Designing a nanobody against RsmD

The target is 16S rRNA (guanine(966)-N(2))-methyltransferase RsmD from Bacillota, with this sequence: MRVITGKARGRKLKDCPRKEVRPTSQRAKEGIFNKIGPFLEGKVFLDLFAGSGNIGIEAISRGAELCIFIEKNSECVKIIYENLKNTGLNDFARVYRMDVRKGLKEVHKEKILLDYIFMDPPYFKNFYVPVIEKINNYSLLKEKGILVVEHYKSIDLPEKINSLVKGEVKKYGDSWVTYYFKS

The starting nanobody, numbered sequentially along its chain, is: EVQLVESGGGLVQAGDSLRLSCTASGRTSSIIGTAWFRQAPGKEREFVSVIKRSDGSTDYADSVRGRFSISADSAKNTVYLQMNSLKPEDTAVYYCAVLNVYLDDPDEFGPFASHWGQGTQVTVSS

The predicted pose of the binder on its target:
């Protein structure tokens, strides 16, 4: 996987070795950042279930002021750190080695508001709605913030979760990307 | 970029106190904590103490617990290590480091420190 645009354009990223961690495709990554960017100067980004940090590192490369990575697997955390060092982007990153629900609580305690939140939970787990509900209940998104959810095509995400309303759905083969925004 | 400057080291007698300072400048928004490490001649660098930026919580290596105290002055972007009841075995170069990774075990912090100071020598004579 390579950084597509920005400060670290063309740099290769190590992949997470865990079998249940699926990297976002280059096509899906390009599509996401065409929608939300292409440049993210001054934006604050949250990468949930971060894996190798592929999405969050792209955000920083495109000018994000801060990206918080939440990943509980210690091998993947080491990979995120290596990728941040090898791209020279570590000064724009925080890495929380913890469960996503605990990580969201930590972000809330720190009073950090996000322009973009990305999540790509393991398929076939009950993570989607509970995690999205916590994002809403902690009011983590800024007024014009966008929640980006990558999911398997068979996962049916609600039209509305509290104040978050489903917008566009983009299809990249069996992997779909759903956008939520504040109503 | 983050830059760290340590100060306050020196030569003291056993039983004396010293206060080390670590001042951070530059881009500090990624910092979640500041830690002190030390390295004695011929030894591996070891964890001494850490303070979390968001709530001021602290942790200490067992060898210094009760004698050393870490604190922060956010207005000055400075972290202090107050070292009381100093012993000859506290002789080392003391380094401050900033952390952008949350870990549960302080023994794991060293590989994940994002920036290091140049170090300040502390020498405790008997």

All structures and binding effects described here are computed predictions, not experimental measurements.

What happens when the nanobody's CDR3 loop receives N100→E/E108→D? Predicted affinity decreases sharply, and the starting design stays. Binder N100 normally hydrogen-bonds to target N90 and the backbone of N90 and A93, and pairs backbone to backbone with target V95. Binder E108 forms a salt bridge with target R97. The variant cannot be placed reliably on the target. A carboxylate may suit backbone carbonyls poorly compared with an amide, but this trial does not separate the replacements.

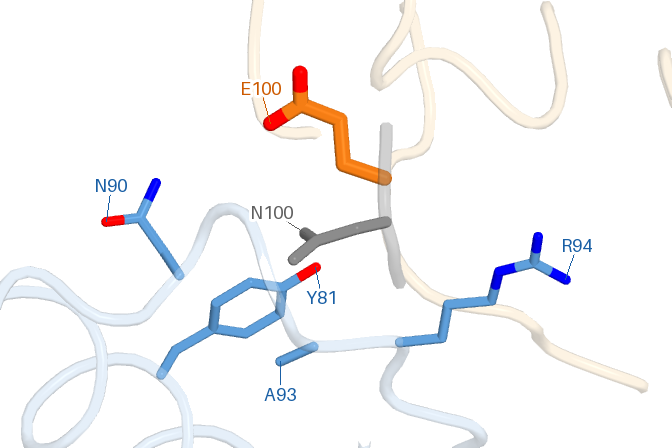
N100→E is shown with the old side chain in gray, the new one in orange, and target Y81, N90, A93 and R94 in blue. Only one of the repeated predictions is pictured each time, with dashes for its possible hydrogen bonds; the discussion ignores those that don't recur across predictions.

How does D107→E in CDR3 affect the design? Predicted affinity is essentially unchanged, and D107 stays. Neither acid makes a lasting contact with the target, so lengthening the side chain while keeping its charge probably has little to act on.

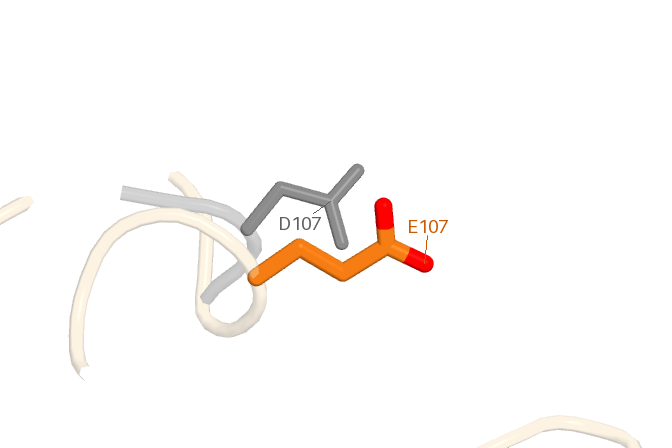
D107→E is shown with no target residue near enough to draw.

What does N100→Y do on its own? It is expected to hurt and is not kept. Tyrosine preserves the backbone pairing with target V95, but trades the hydrogen bonds to target N90 and A93 for a hydrogen bond and packing with D91. Binder S30 gains contact with target F92, and binder F112 with target V77 and Y81. These additions apparently cannot make up for asparagine's polar network.

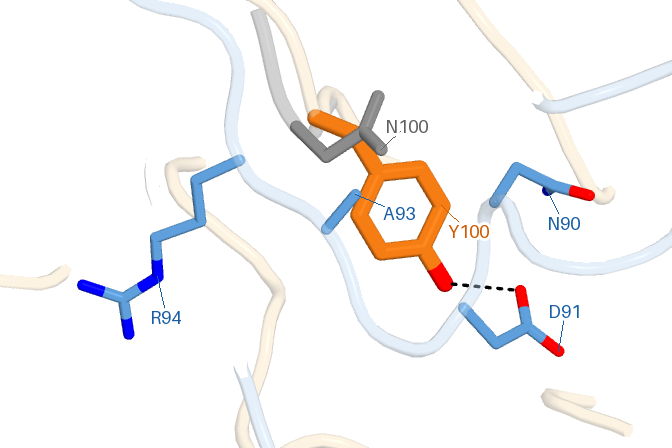
N100→Y appears with target N90, D91, A93 and R94.

How does the CDR3 pair N100→S/L103→N fare? Predicted affinity decreases, so both are dropped. Serine keeps only the backbone pairing with target V95, perhaps because it is too short to reach asparagine's partners. Binder N103 rests against target R97, as leucine did. Despite some new contacts elsewhere, binder Y102 also stops packing against target Y96 and M98. Either replacement could contribute to the decline.

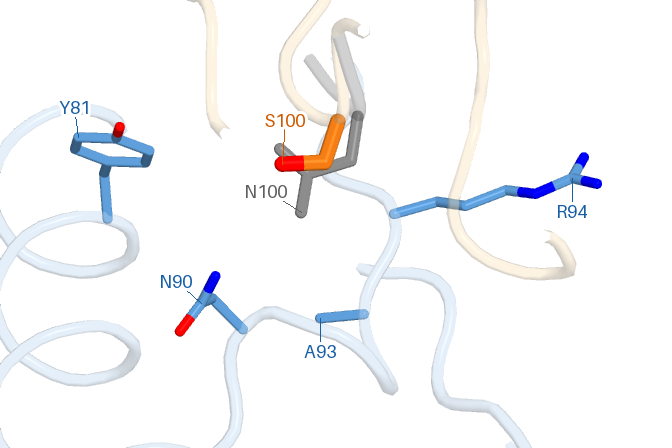
N100→S appears with target Y81, N90, A93 and R94.

What follows from I32→N in CDR1? It is predicted to be very harmful, and I32 remains. The isoleucine lies against target R94 and Y96, whereas the variant has no dependable modelled position. The arginine's hydrocarbon stem and the tyrosine ring probably make a better surface for a branched, nonpolar side chain than for an amide.

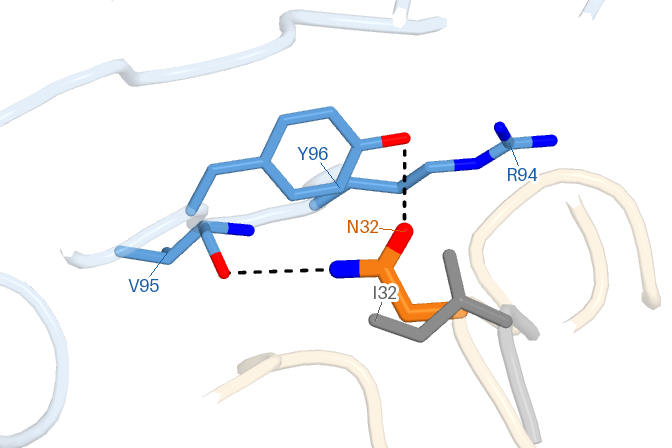
I32→N is drawn beside target R94, V95 and Y96.

What is the effect of S30→L/P111→M, in CDR1 and CDR3? Predicted affinity falls steeply, and neither is kept. Binder S30 originally hydrogen-bonds to the backbone of target D91, while binder P111 only grazes target Y81. No convincing complex emerges afterward. Leucine's side chain cannot make that hydrogen bond, a possible cause that this pair alone cannot establish.

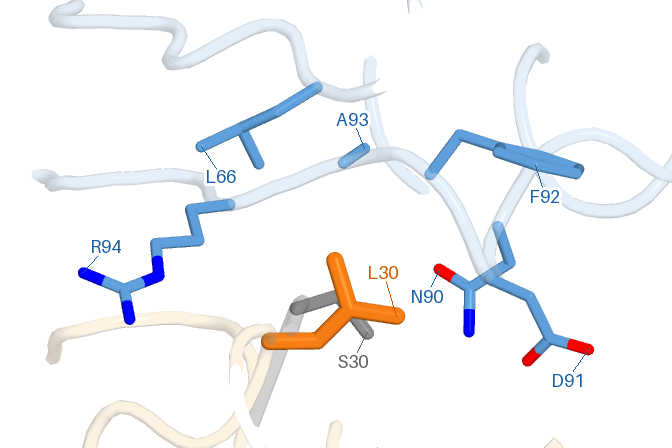
S30→L is drawn with target L66, N90, D91, F92, A93 and R94.

How does the design respond to Y102→I/S114→T in CDR3? The pair is expected to hurt and is set aside. Like tyrosine, isoleucine pairs with the backbone of target V95 and R97 and lies against Y96 and M98. However, it loses the packing with target E106 and the hydrogen bond to E110. Binder position 114 stays marginal, brushing target N90 before and both Y81 and N90 afterward. The shorter reach at 102 is a plausible explanation, though it is not tested alone.

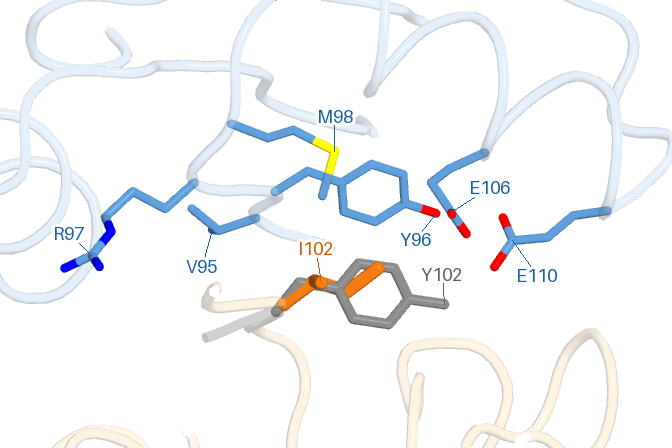
Y102→I is shown with target V95, Y96, R97, M98, E106 and E110.

What comes of S54→P/E108→Y, in CDR2 and CDR3? The pair is predicted to be harmless but brings no gain, so it is not adopted. Binder position 54 moves from touching target E110 to packing against Y96, M98 and E106. Binder Y108 finds no regular partner in place of the salt bridge to target R97. Binder K52 loses both its salt bridge to target E106 and its closeness to the like-charged K109. Gains and losses may cancel.

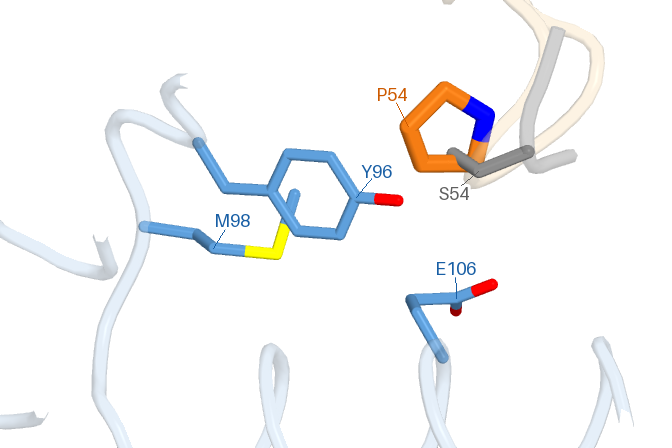
S54→P is shown with target Y96, M98 and E106, with the old binder laid onto the new pose.

What does R27→N/S54→E do in CDR1 and CDR2? Predicted affinity decreases, and the starting design remains the best design so far. Binder R27 had hydrogen-bonded to the backbone of target E65 and rested on F92, while binder S54 touched target E110. The variant's placement is too uncertain to describe. Asparagine may lack arginine's reach, and glutamate may be repelled by the target's acids, but their effects cannot be separated.

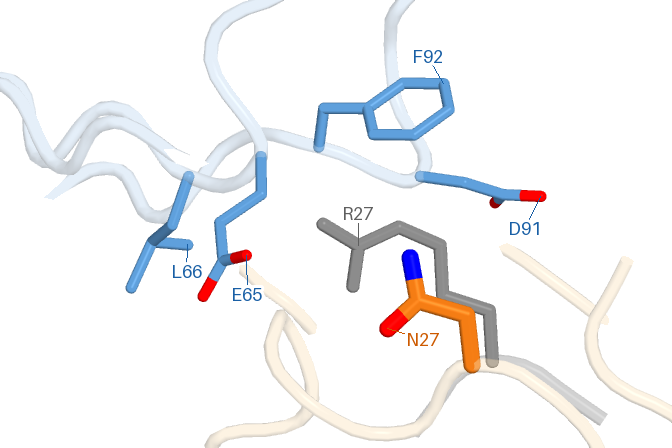
R27→N appears with target E65, L66, D91 and F92.

What happens with S30→L alone? It is expected to hurt badly and is discarded. The hydrogen bond to the backbone of target D91 gives way to a complex with no reliable arrangement. Leucine is therefore enough to cause a large predicted loss without P111→M, whose own effect remains unknown.

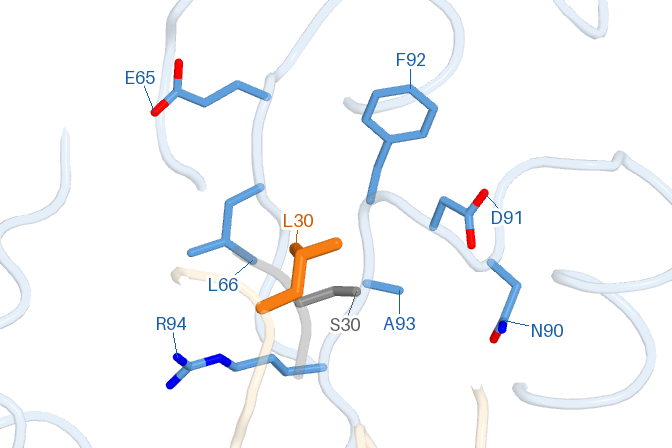
S30→L appears with target E65, L66, N90, D91, F92, A93 and R94.

How does S30→K compare with the best design so far? Predicted affinity decreases greatly, so serine stays. Once more, no trustworthy binding geometry emerges. Lysine can donate hydrogen bonds and might seem a match for acidic target D91, but serine's partner is that residue's backbone. A long, flexible, charged side chain may be poorly shaped for this contact.

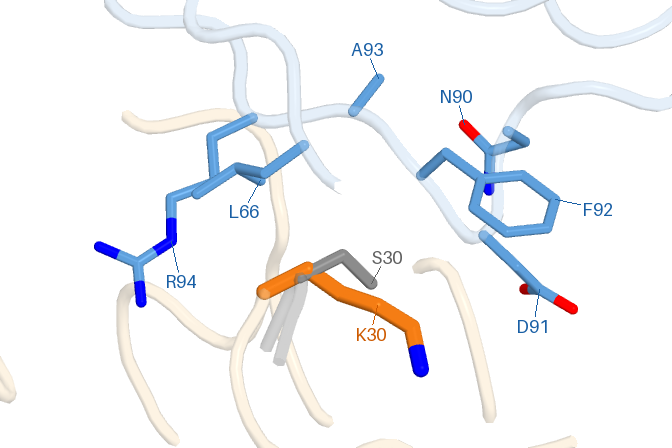
S30→K is drawn with target L66, N90, D91, F92, A93 and R94.

What does A113→V in CDR3 change? Predicted affinity increases, making this the best design so far. Alanine barely reaches target Y81, whereas valine hydrogen-bonds to it through the binder's backbone. Binder S30 also gains packing against target D91. Since the new bond involves the main chain, valine's branched side chain may act by favoring a suitable loop shape.

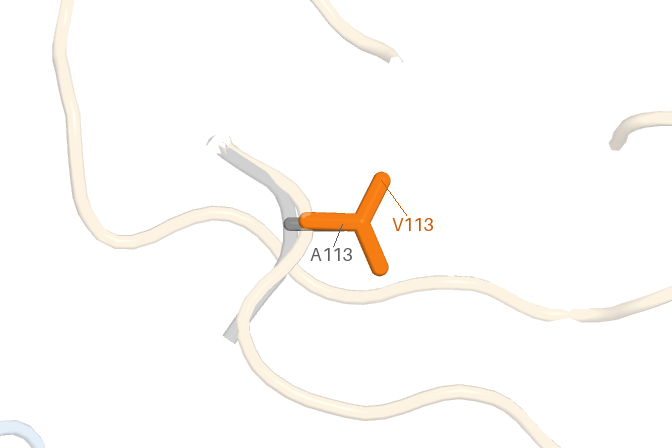
A113→V is shown with no target residue close enough to include.

With V113 in place, how does N100→H fare? It is predicted to be harmful, and N100 is retained. Histidine keeps the backbone pairing with target V95 but loses the hydrogen bonds to N90 and A93. Binder S30 shifts its packing from target D91 to F92. Histidine, serine and tyrosine can all form hydrogen bonds, so this site appears to depend on asparagine's particular geometry.

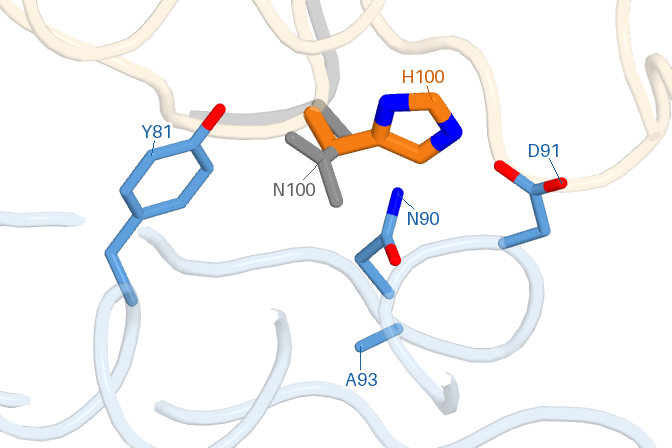
N100→H is drawn with target Y81, N90, D91 and A93.

What is the result of F112→Y in CDR3? It is expected to help and joins V113 in the best design so far. The aromatic ring still lies against target Y81, and the backbone of binder Y112 now hydrogen-bonds to that residue. The added hydroxyl has no identified partner, so the contacts do not fully explain the gain, although the loop may settle differently.

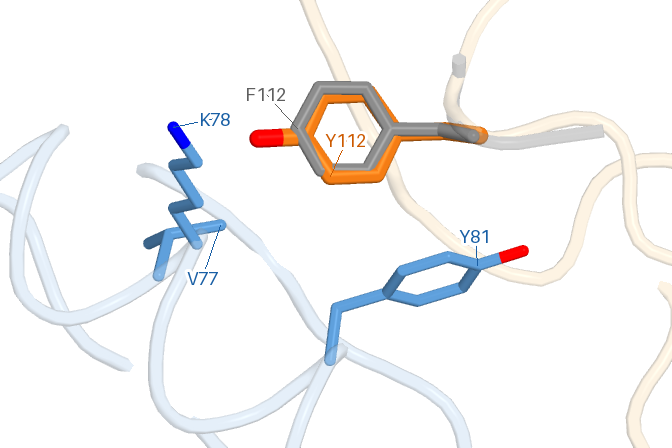
F112→Y appears beside target V77, K78 and Y81.

What happens with R27→Y/N100→Y, in CDR1 and CDR3? Predicted affinity drops sharply, and the pair is rejected. Binder Y27 loses arginine's contacts with target E65 and F92. Binder Y100 keeps its pairing with target V95 and leans on Y81 and N90, but lacks the hydrogen bonds to N90 and A93. The bond from binder Y112 to target Y81 disappears too, along with some packing by binder V101 and Y102. N100→Y was unfavorable in an earlier design, and losing R27 may add to the cost.

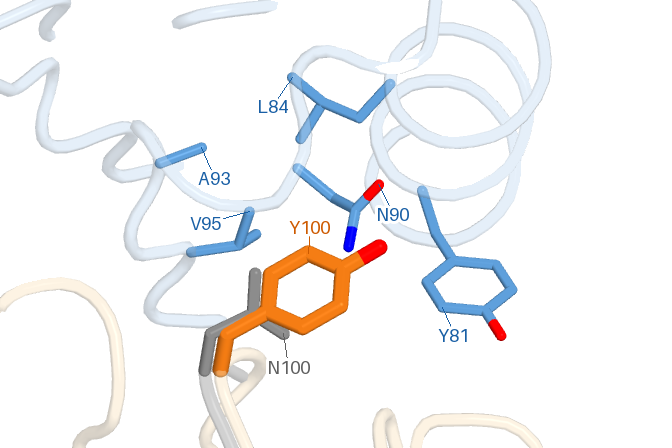
N100→Y is shown with target Y81, L84, N90, A93 and V95.

How does S30→H/D55→A, in CDR1 and CDR2, turn out? The pair is predicted to be helpful, and both enter the best design so far. Histidine preserves serine's packing against target D91 and the hydrogen bond to its backbone, so size alone seems not to explain the leucine and lysine results. Alanine gives up the salt bridge from binder D55 to target K109 and makes no lasting contact. Meanwhile, binder R27 gains packing with target D91, and binder S54 a hydrogen bond to target E106. These adjustments may outweigh the lost bridge, but neither replacement can be credited alone.

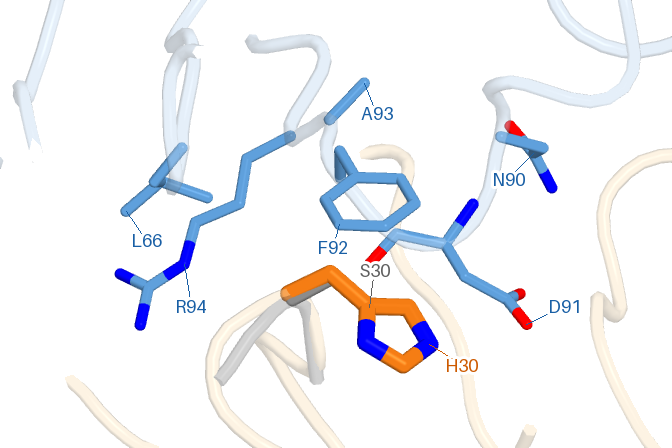
S30→H appears with target L66, N90, D91, F92, A93 and R94.

What does P111→G do in CDR3? Predicted affinity stays about level, and proline is kept. Both residues only skim target Y81. Binder Y112 loses its backbone hydrogen bond to Y81, perhaps because glycine loosens the loop, which suggests that this bond alone is not decisive.

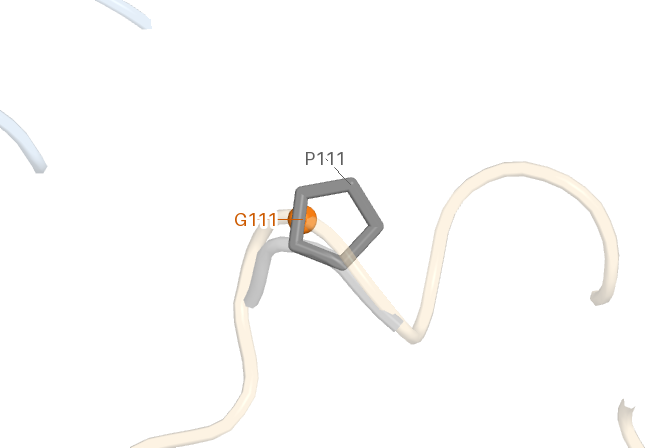
P111→G is shown with no target residue within drawing range.

The best design overall carries S30→H/D55→A/F112→Y/A113→V, with a confidently modelled interface and far better predicted binding than the start. Its sequence is: EVQLVESGGGLVQAGDSLRLSCTASGRTSHIIGTAWFRQAPGKEREFVSVIKRSAGSTDYADSVRGRFSISADSAKNTVYLQMNSLKPEDTAVYYCAVLNVYLDDPDEFGPYVSHWGQGTQVTVSS

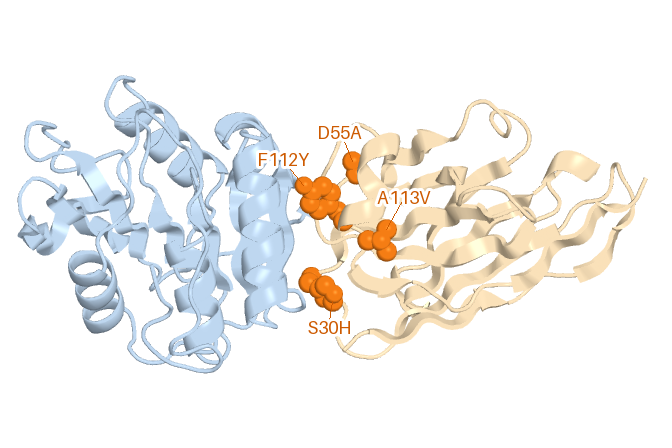
The final complex has the target in pale blue, the binder in pale orange, and side chains that differ from the start as orange spheres.

The predictions favor a binder whose CDR3 pairs with the backbone of the target strand at V95 and R97. Asparagine is preferred at binder position 100, where it also bonds to target N90 and A93. Tyrosine at 102 appears useful for reaching across target Y96, M98 and E106. Binder Y112 and V113 are each expected to help near target Y81, offering an aromatic ring and a branched residue that may shape the loop.

In CDR1, the predictions favor nonpolar I32 against target R94, serine or histidine at 30 to bond with the backbone of target D91, and probably the long R27 reaching target E65 and F92. They argue against replacing binder N100, putting asparagine at 32, or putting leucine or lysine at 30. The salt bridges from binder positions 55 and 108 seem more expendable, although each was removed only alongside another replacement. Overall, preserving well-placed hydrogen bonds and nonpolar packing along the target's strand and adjoining loop is expected to matter more than simply adding contacts.